Biochemist: The target is a TrfB transcriptional repressor domain-containing protein from Alkanindiges illinoisensis, and the binder is a 112-residue nanobody.

Target sequence: MMKKSGYQGILTQEQYDALLPTLANFSEERKQACYLVMVKGMPATEVANQFSKTRQWLNDALIKVYDKYVQVNYPSDWQTITVRVPPHLAVIIRGMEQKALDLLKQQLRKIN

Starting nanobody: EVQLVESGGGLVQAGGSLRLSCVASGITIKDDVLAWYRQPPGNERDWVATIPRGWTTYADSVKGRFTVSRDNAKNTLYLQMNSLEPEDTATYYCWDYDHKIWGQGTLVTVSS

Predicted starting complex, target first:
């Protein structure tokens, strides 16, 4: 499902660094390779080649890091749905997700 | 203005050594992913080495002979080339993946 550009540059440095405690079982090599793709935006094929690894090795790592990102940044009872919709509805759906995230952040700020 | 300027190239006998420099101006490179590439005469530009903040990677053809390093105080990337072979003859370029800029190149000629 994930396309070549799906992971490139999708995380900020701060977002990636916040995930590092959840990645304790990753080798430093895997962490660095994922960092180059997800934070620095390098193409996954190029990074895999530079590490003398297969594209599949890197793709497997990227999927796991993204799964951790979702676990950290979304409540566990939120659902992932896959839909096919006209473009303007896709914009509306993305806006609804962002609004829900904003409200969650406001609630967490009140607790702290 | 933003630029990368390579220097240190020249003519050297096989088995010799050279140290290339890449000085950045107009940007700070300390957090950047930097790389060396080389273009042999009449050929495409080939990857040589990449230095992020952690795990440094090298092309198989240069491992053990070339070392990349960075001096953040001088805003400079280095390539130490030892045990040079005629196939190392190329124009060497530095690349900054974060700012997406190339240097102008420095020619290395290795004679047999």

Which site are we discussing?

Structural biologist: A mostly helical patch of the target, including Asp17, Glu29, Tyr35, Leu36, Lys40, Glu46, Gln50 and Phe51, with Met42 in a loop. All structures and binding outcomes here are computed, not measured. Numbering is sequential along each chain, not an antibody scheme, and substitutions are always in the nanobody. The starting sequence, our initial working design, cannot be placed confidently on the target.

Biochemist: Is Asp31Asn + Tyr97Met better, worse or a tie?

Structural biologist: Predicted worse. CDR1 loses a charge and CDR3 an aromatic ring, but neither version docks reliably, so contacts cannot explain it.

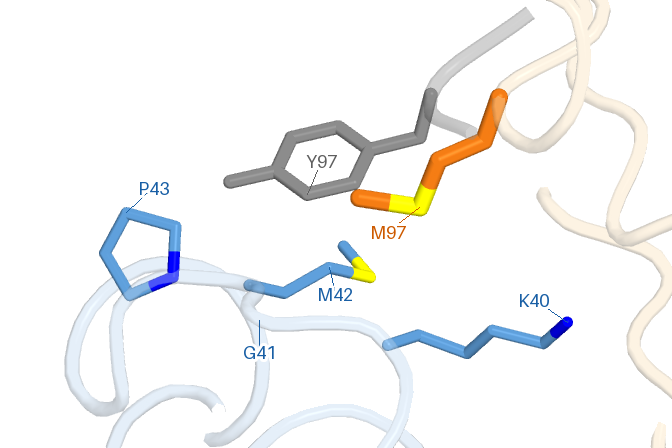
Tyr97Met near target Lys40 and Met42, with the old side chain gray, the new one orange and target residues blue. Each close-up shows one of several predicted models, with close polar atoms joined by dashes; a bond that most other predictions lack is treated as absent in the text.

Biochemist: Does Gly54Ala + Tyr97Glu improve, impair or maintain binding?

Structural biologist: It likely impairs predicted binding. A methyl group in CDR2 and an acid in CDR3 leave the placement unresolved.

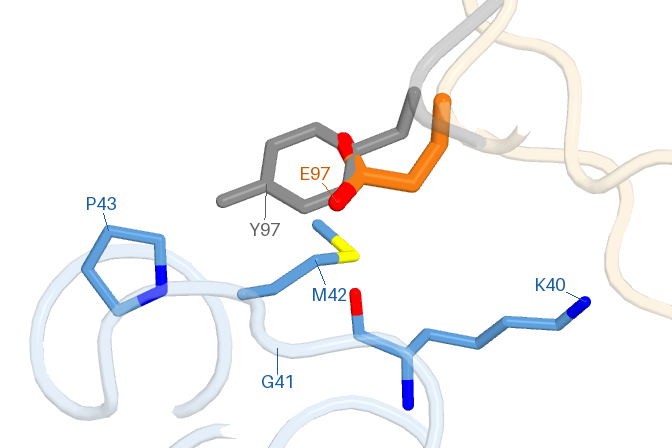
Tyr97Glu with target Lys40, Gly41, Met42 and Pro43.

Biochemist: Does Thr57Asp + Tyr97Phe gain or lose affinity?

Structural biologist: It loses predicted affinity. CDR2 gains an acid and position 97 drops its hydroxyl, again with no trustworthy structure to interpret.

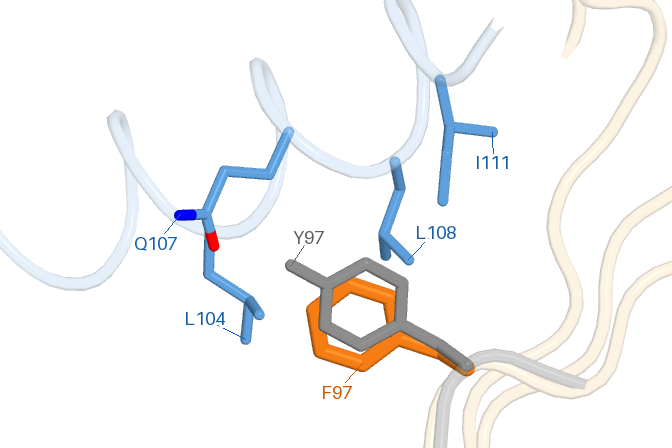
Tyr97Phe with target Leu104, Gln107, Leu108 and Ile111, the old binder superimposed on the new pose.

Biochemist: How would you rate Gly54Leu + Tyr97His?

Structural biologist: Worse, by prediction. Leucine replaces a flexible glycine and histidine offers a smaller ring, but the docking stays uncertain.

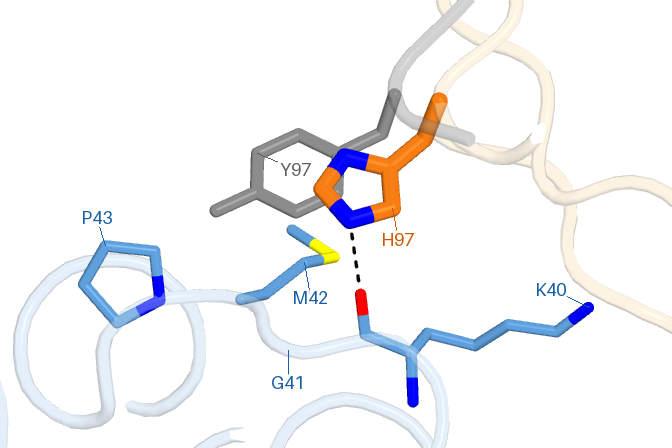
Tyr97His with target Lys40, Gly41, Met42 and Pro43.

Biochemist: What does Gly54Asp + Thr57Lys do?

Structural biologist: It likely improves modelled binding, and becomes the working design. A defined pose appears, with Lys57 forming a salt bridge to the target's Glu29 and packing against its Phe51. Lysine suits that spot, having a charged tip on a hydrocarbon stem. Asp54 has no consistent target contact, but could shape CDR2, so the credit belongs to the pair.

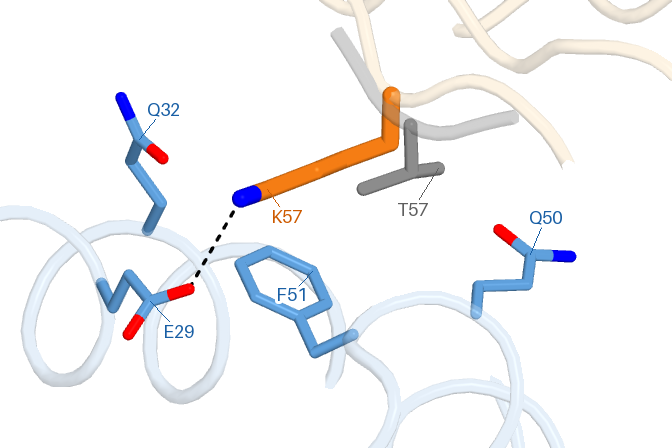
Thr57Lys with target Glu29, Gln32, Gln50 and Phe51.

Biochemist: What happens to affinity with Asp31Pro + Tyr97Lys?

Structural biologist: Predicted affinity falls sharply, and the pose becomes unreliable. In the working design, Asp31 makes a backbone hydrogen bond to the target's Lys40. Tyr97 lies against target Met42 and Glu46, and hydrogen-bonds to Glu46 and Gln50. Proline may distort CDR1, while lysine cannot reproduce the ring's packing.

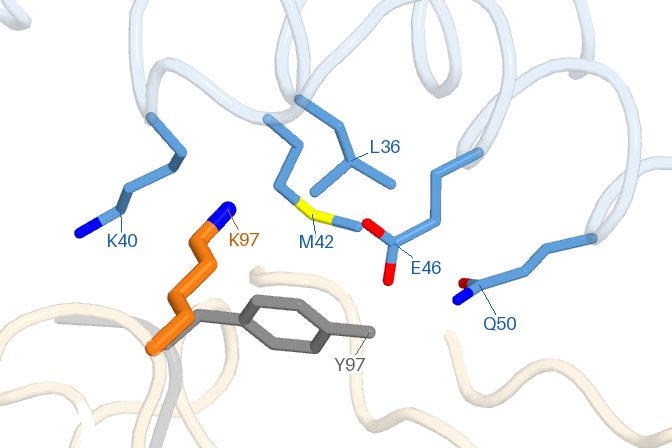
Tyr97Lys superimposed on the earlier design's pose, with target Lys40, Met42, Glu46 and Gln50.

Biochemist: Where does Arg53Lys + Lys57Glu rank?

Structural biologist: Far worse in the predictions, with no dependable placement. Arg53 only grazes the target's Gln13 and Tyr35 in the working design. Glu57 would face the target's Glu29, so repulsion replacing a salt bridge is a plausible contributor.

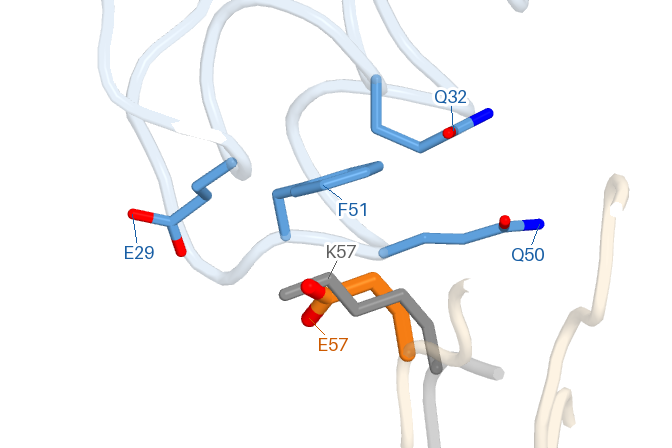
Lys57Glu with target Glu29, Gln32, Gln50 and Phe51.

Biochemist: Does Asp54Ser + Lys57Asn help or hurt?

Structural biologist: It likely impairs predicted binding severely, and the docking turns uncertain. Asp54 has no steady contact to lose. Asparagine, short and neutral, cannot replace Lys57's salt bridge to target Glu29, though either substitution could matter.

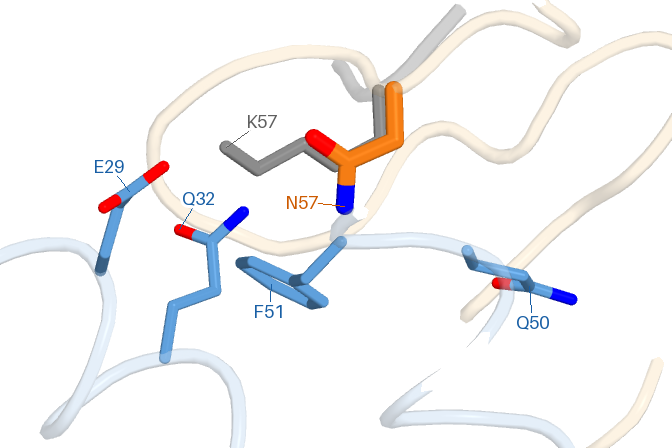
Lys57Asn with target Glu29, Gln32, Gln50 and Phe51.

Biochemist: Is affinity gained or lost with Tyr97Phe + Asp98Ser?

Structural biologist: Much predicted affinity is lost, along with the defined pose. Phenylalanine lacks the hydroxyl for hydrogen bonding to target Glu46 and Gln50, and serine lacks the charge for Asp98's salt bridge to target Lys40. CDR3 probably loses both polar anchors together.

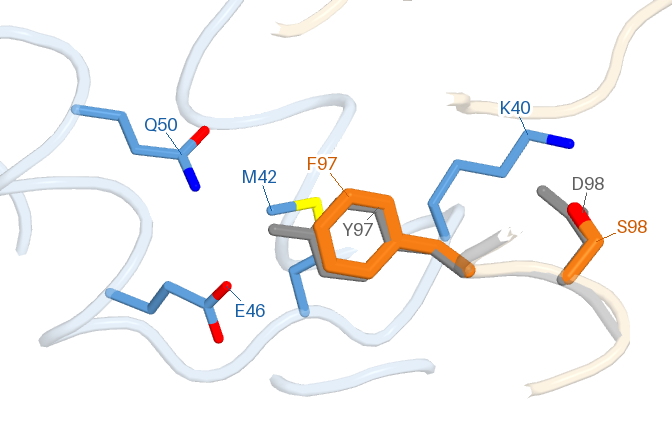
Tyr97Phe + Asp98Ser superimposed on the earlier design's pose, with target Lys40, Met42, Glu46 and Gln50.

Biochemist: Better, worse or a tie for Asp31Gln + Lys57Ser?

Structural biologist: Predicted far worse, without a credible pose. Glutamine could in principle keep the backbone hydrogen bond to target Lys40, but serine offers neither lysine's charge for target Glu29 nor its long stem for Phe51.

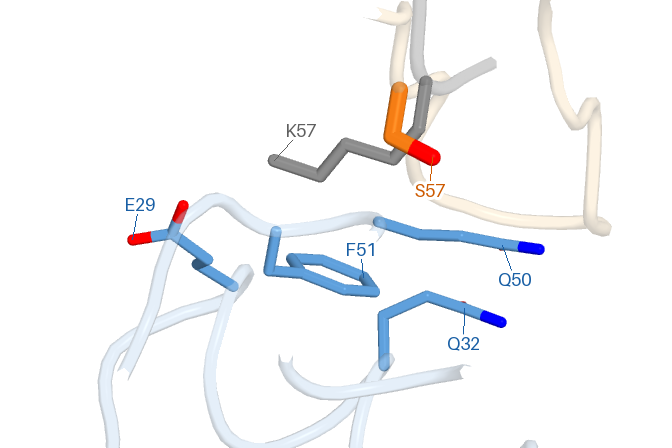
Lys57Ser with target Glu29, Gln32, Gln50 and Phe51.

Biochemist: What is your estimate for Trp55Tyr + Lys57Tyr?

Structural biologist: It likely impairs modelled binding badly, leaving the placement unresolved. Trp55 in CDR2 rests on the target's Gln32, Leu36 and Phe51. A smaller ring may cover them less well, while a rigid tyrosine may fit poorly where Lys57 meets target Glu29 and Phe51.

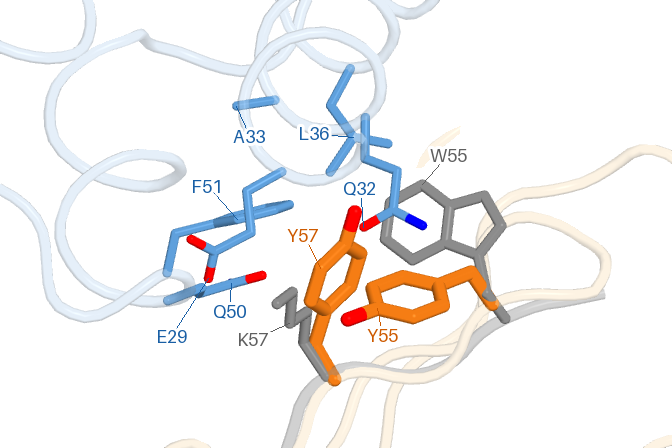
Trp55Tyr + Lys57Tyr superimposed on the earlier design's pose, with target Glu29, Gln32, Leu36 and Phe51.

Biochemist: How does affinity respond to Lys57Thr + Tyr97Gln?

Structural biologist: Predicted affinity drops, though the nanobody stays docked. Thr57 packs against target Gln50 and Phe51, without the Glu29 salt bridge. Gln97 keeps the contact with target Met42 but trades the Glu46 and Gln50 hydrogen bonds for one to the Lys40 backbone. Trp55 leaves target Leu36 and touches Glu28, while Arg53 gains a salt bridge to target Asp17 and packing on Tyr35. Those gains apparently do not cover the losses.

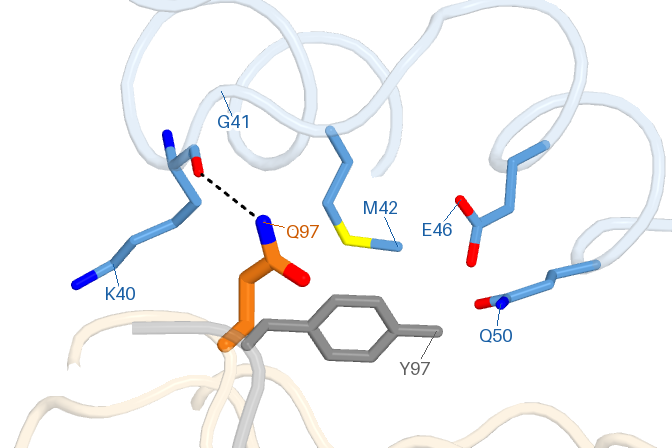
Tyr97Gln with target Lys40, Met42, Glu46 and Gln50.

Biochemist: How would you rate Pro52Ala + Tyr97His?

Structural biologist: Predicted far better, and it becomes the working design. In CDR2, Pro52 packs against target Leu36, which Ala52 only brushes. His97 gives up tyrosine's contacts with target Glu46 and Gln50, instead hydrogen-bonding to the Lys40 backbone and packing against Lys40 and Met42. Arg53 again engages target Asp17 and Tyr35, this time with Lys57's salt bridge intact. The smaller residues may let the loops settle closer, but neither is isolated, and His97 fares worse than the start when paired with Leu54.

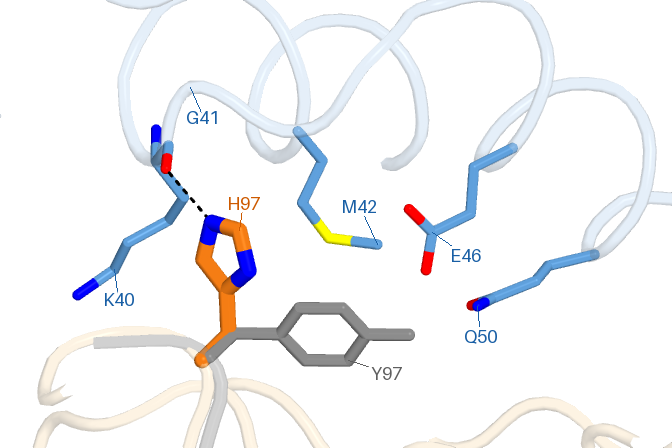
Tyr97His with target Lys40, Met42, Glu46 and Gln50.

Biochemist: Does Arg53Ser + Asp98Glu improve, impair or maintain binding?

Structural biologist: It likely impairs predicted binding heavily, and no reliable pose remains. Serine cannot replace arginine's salt bridge to target Asp17 or its packing on Tyr35. Glutamate keeps Asp98's charge, but its extra length may upset the packing and salt bridge with target Lys40.

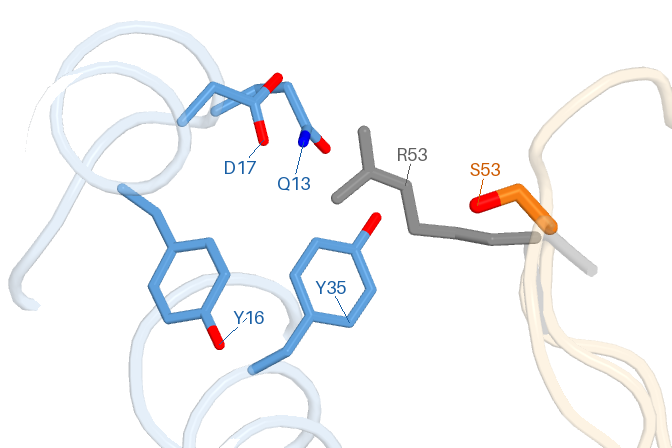
Arg53Ser superimposed on the earlier design's pose, with target Gln13, Tyr16, Asp17 and Tyr35.

Biochemist: Does Asp54Ser + Lys57Asn gain or lose affinity in this working design?

Structural biologist: It loses a great deal of predicted affinity, although now the pose holds. Ser54, like Asp54, has no lasting target contact. Asn57 still touches target Phe51 but loses the Glu29 salt bridge. That is the visible loss, yet an indirect role for Asp54 remains possible.

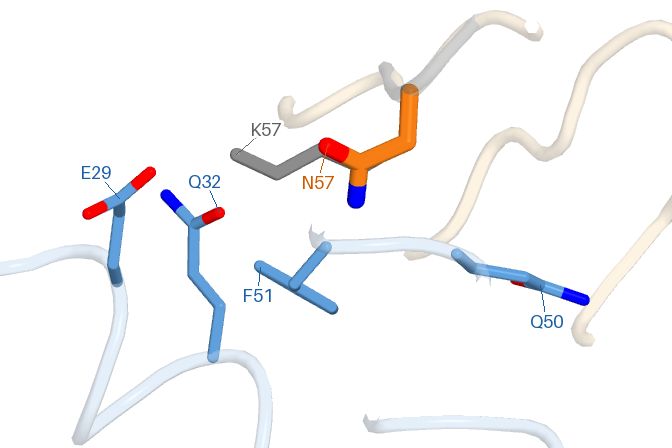
Lys57Asn with target Glu29, Gln32, Gln50 and Phe51.

Biochemist: Where does Val33Phe + His97Gln rank?

Structural biologist: Predicted far worse, with the docking in doubt. Val33 in CDR1 sits against target Leu36 and Lys40, where phenylalanine may be too bulky. Glutamine removes the ring that packs on target Lys40 and Met42, though an earlier design docks with Gln97, which makes crowding at 33 a reasonable suspect.

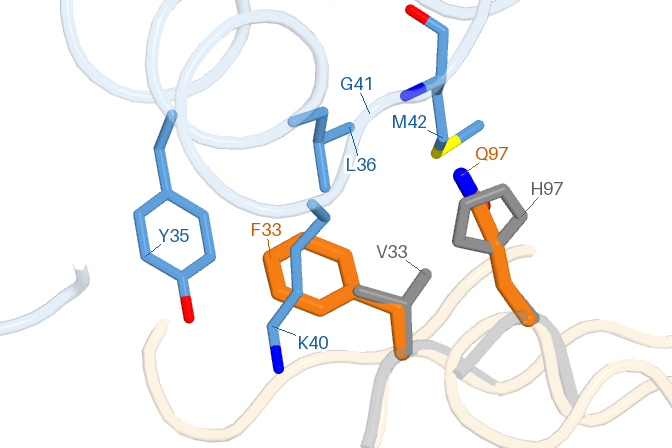
Val33Phe + His97Gln superimposed on the earlier design's pose, with target Tyr35, Leu36, Lys40 and Met42.

Biochemist: What does Asp31Glu + Lys57Leu do?

Structural biologist: It likely maintains predicted binding at about the same level, so the working design stays. Glu31 keeps the backbone hydrogen bond to target Lys40. Leu57 packs against target Phe51 with no Glu29 salt bridge, so that bridge appears dispensable here. Hydrophobic packing may compensate, or Glu31 may help.

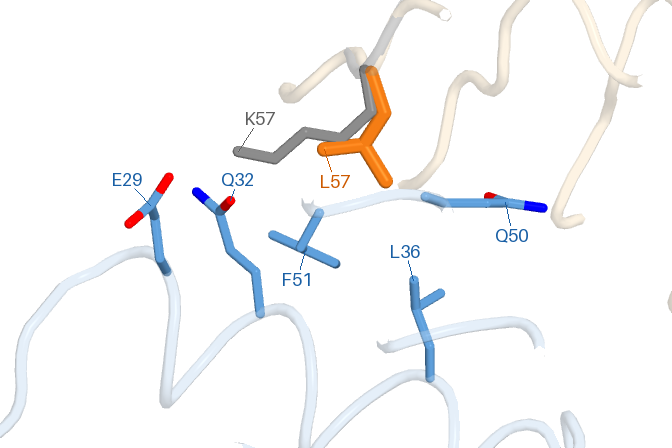
Lys57Leu with target Glu29, Gln32, Gln50 and Phe51.

Biochemist: Which design is best overall?

Structural biologist: The one carrying Pro52Ala + Gly54Asp + Thr57Lys + Tyr97His. It is predicted to be far better than the start, with moderate confidence in its interface.

Final nanobody: EVQLVESGGGLVQAGGSLRLSCVASGITIKDDVLAWYRQPPGNERDWVATIARDWTKYADSVKGRFTVSRDNAKNTLYLQMNSLEPEDTATYYCWDHDHKIWGQGTLVTVSS

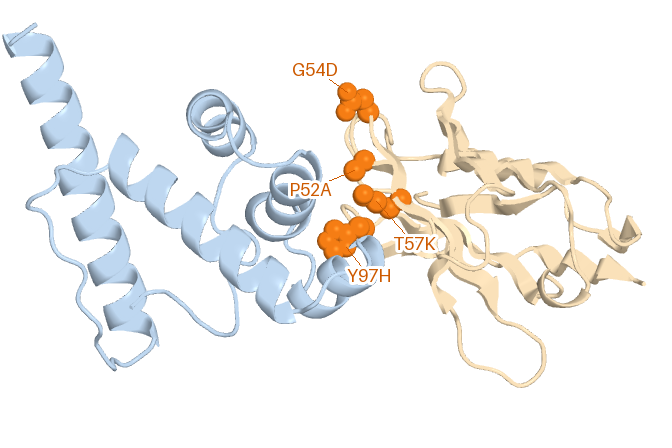
The whole final complex, with the target pale blue, the binder pale orange and side chains that differ from the start as orange spheres.

Biochemist: So what does this target want from a binder?

Structural biologist: The predictions favor surrounding the target's Lys40 with a backbone hydrogen bond from position 31, a compact valine at 33, a small hydrogen-bonding ring such as histidine at 97, and aspartate at 98. In CDR2, they favor Arg53 for target Asp17 and Tyr35, and the broad ring of Trp55 for target Gln32 and Tyr35, alongside Ala52 and Asp54. Position 57 seems to want a hydrocarbon stretch against target Phe51, either from lysine, which also pairs with Glu29, or from leucine. Tyr37 in the framework hydrogen-bonds to target Glu46, while framework Trp47 and CDR2 Thr50 meet target Gln50.

They disfavor acidic, short polar or tyrosine side chains at 57, bulk at 33, proline at 31, and replacing Arg53, Trp55 or Asp98. Since every substitution comes paired with another, each preference is an inference.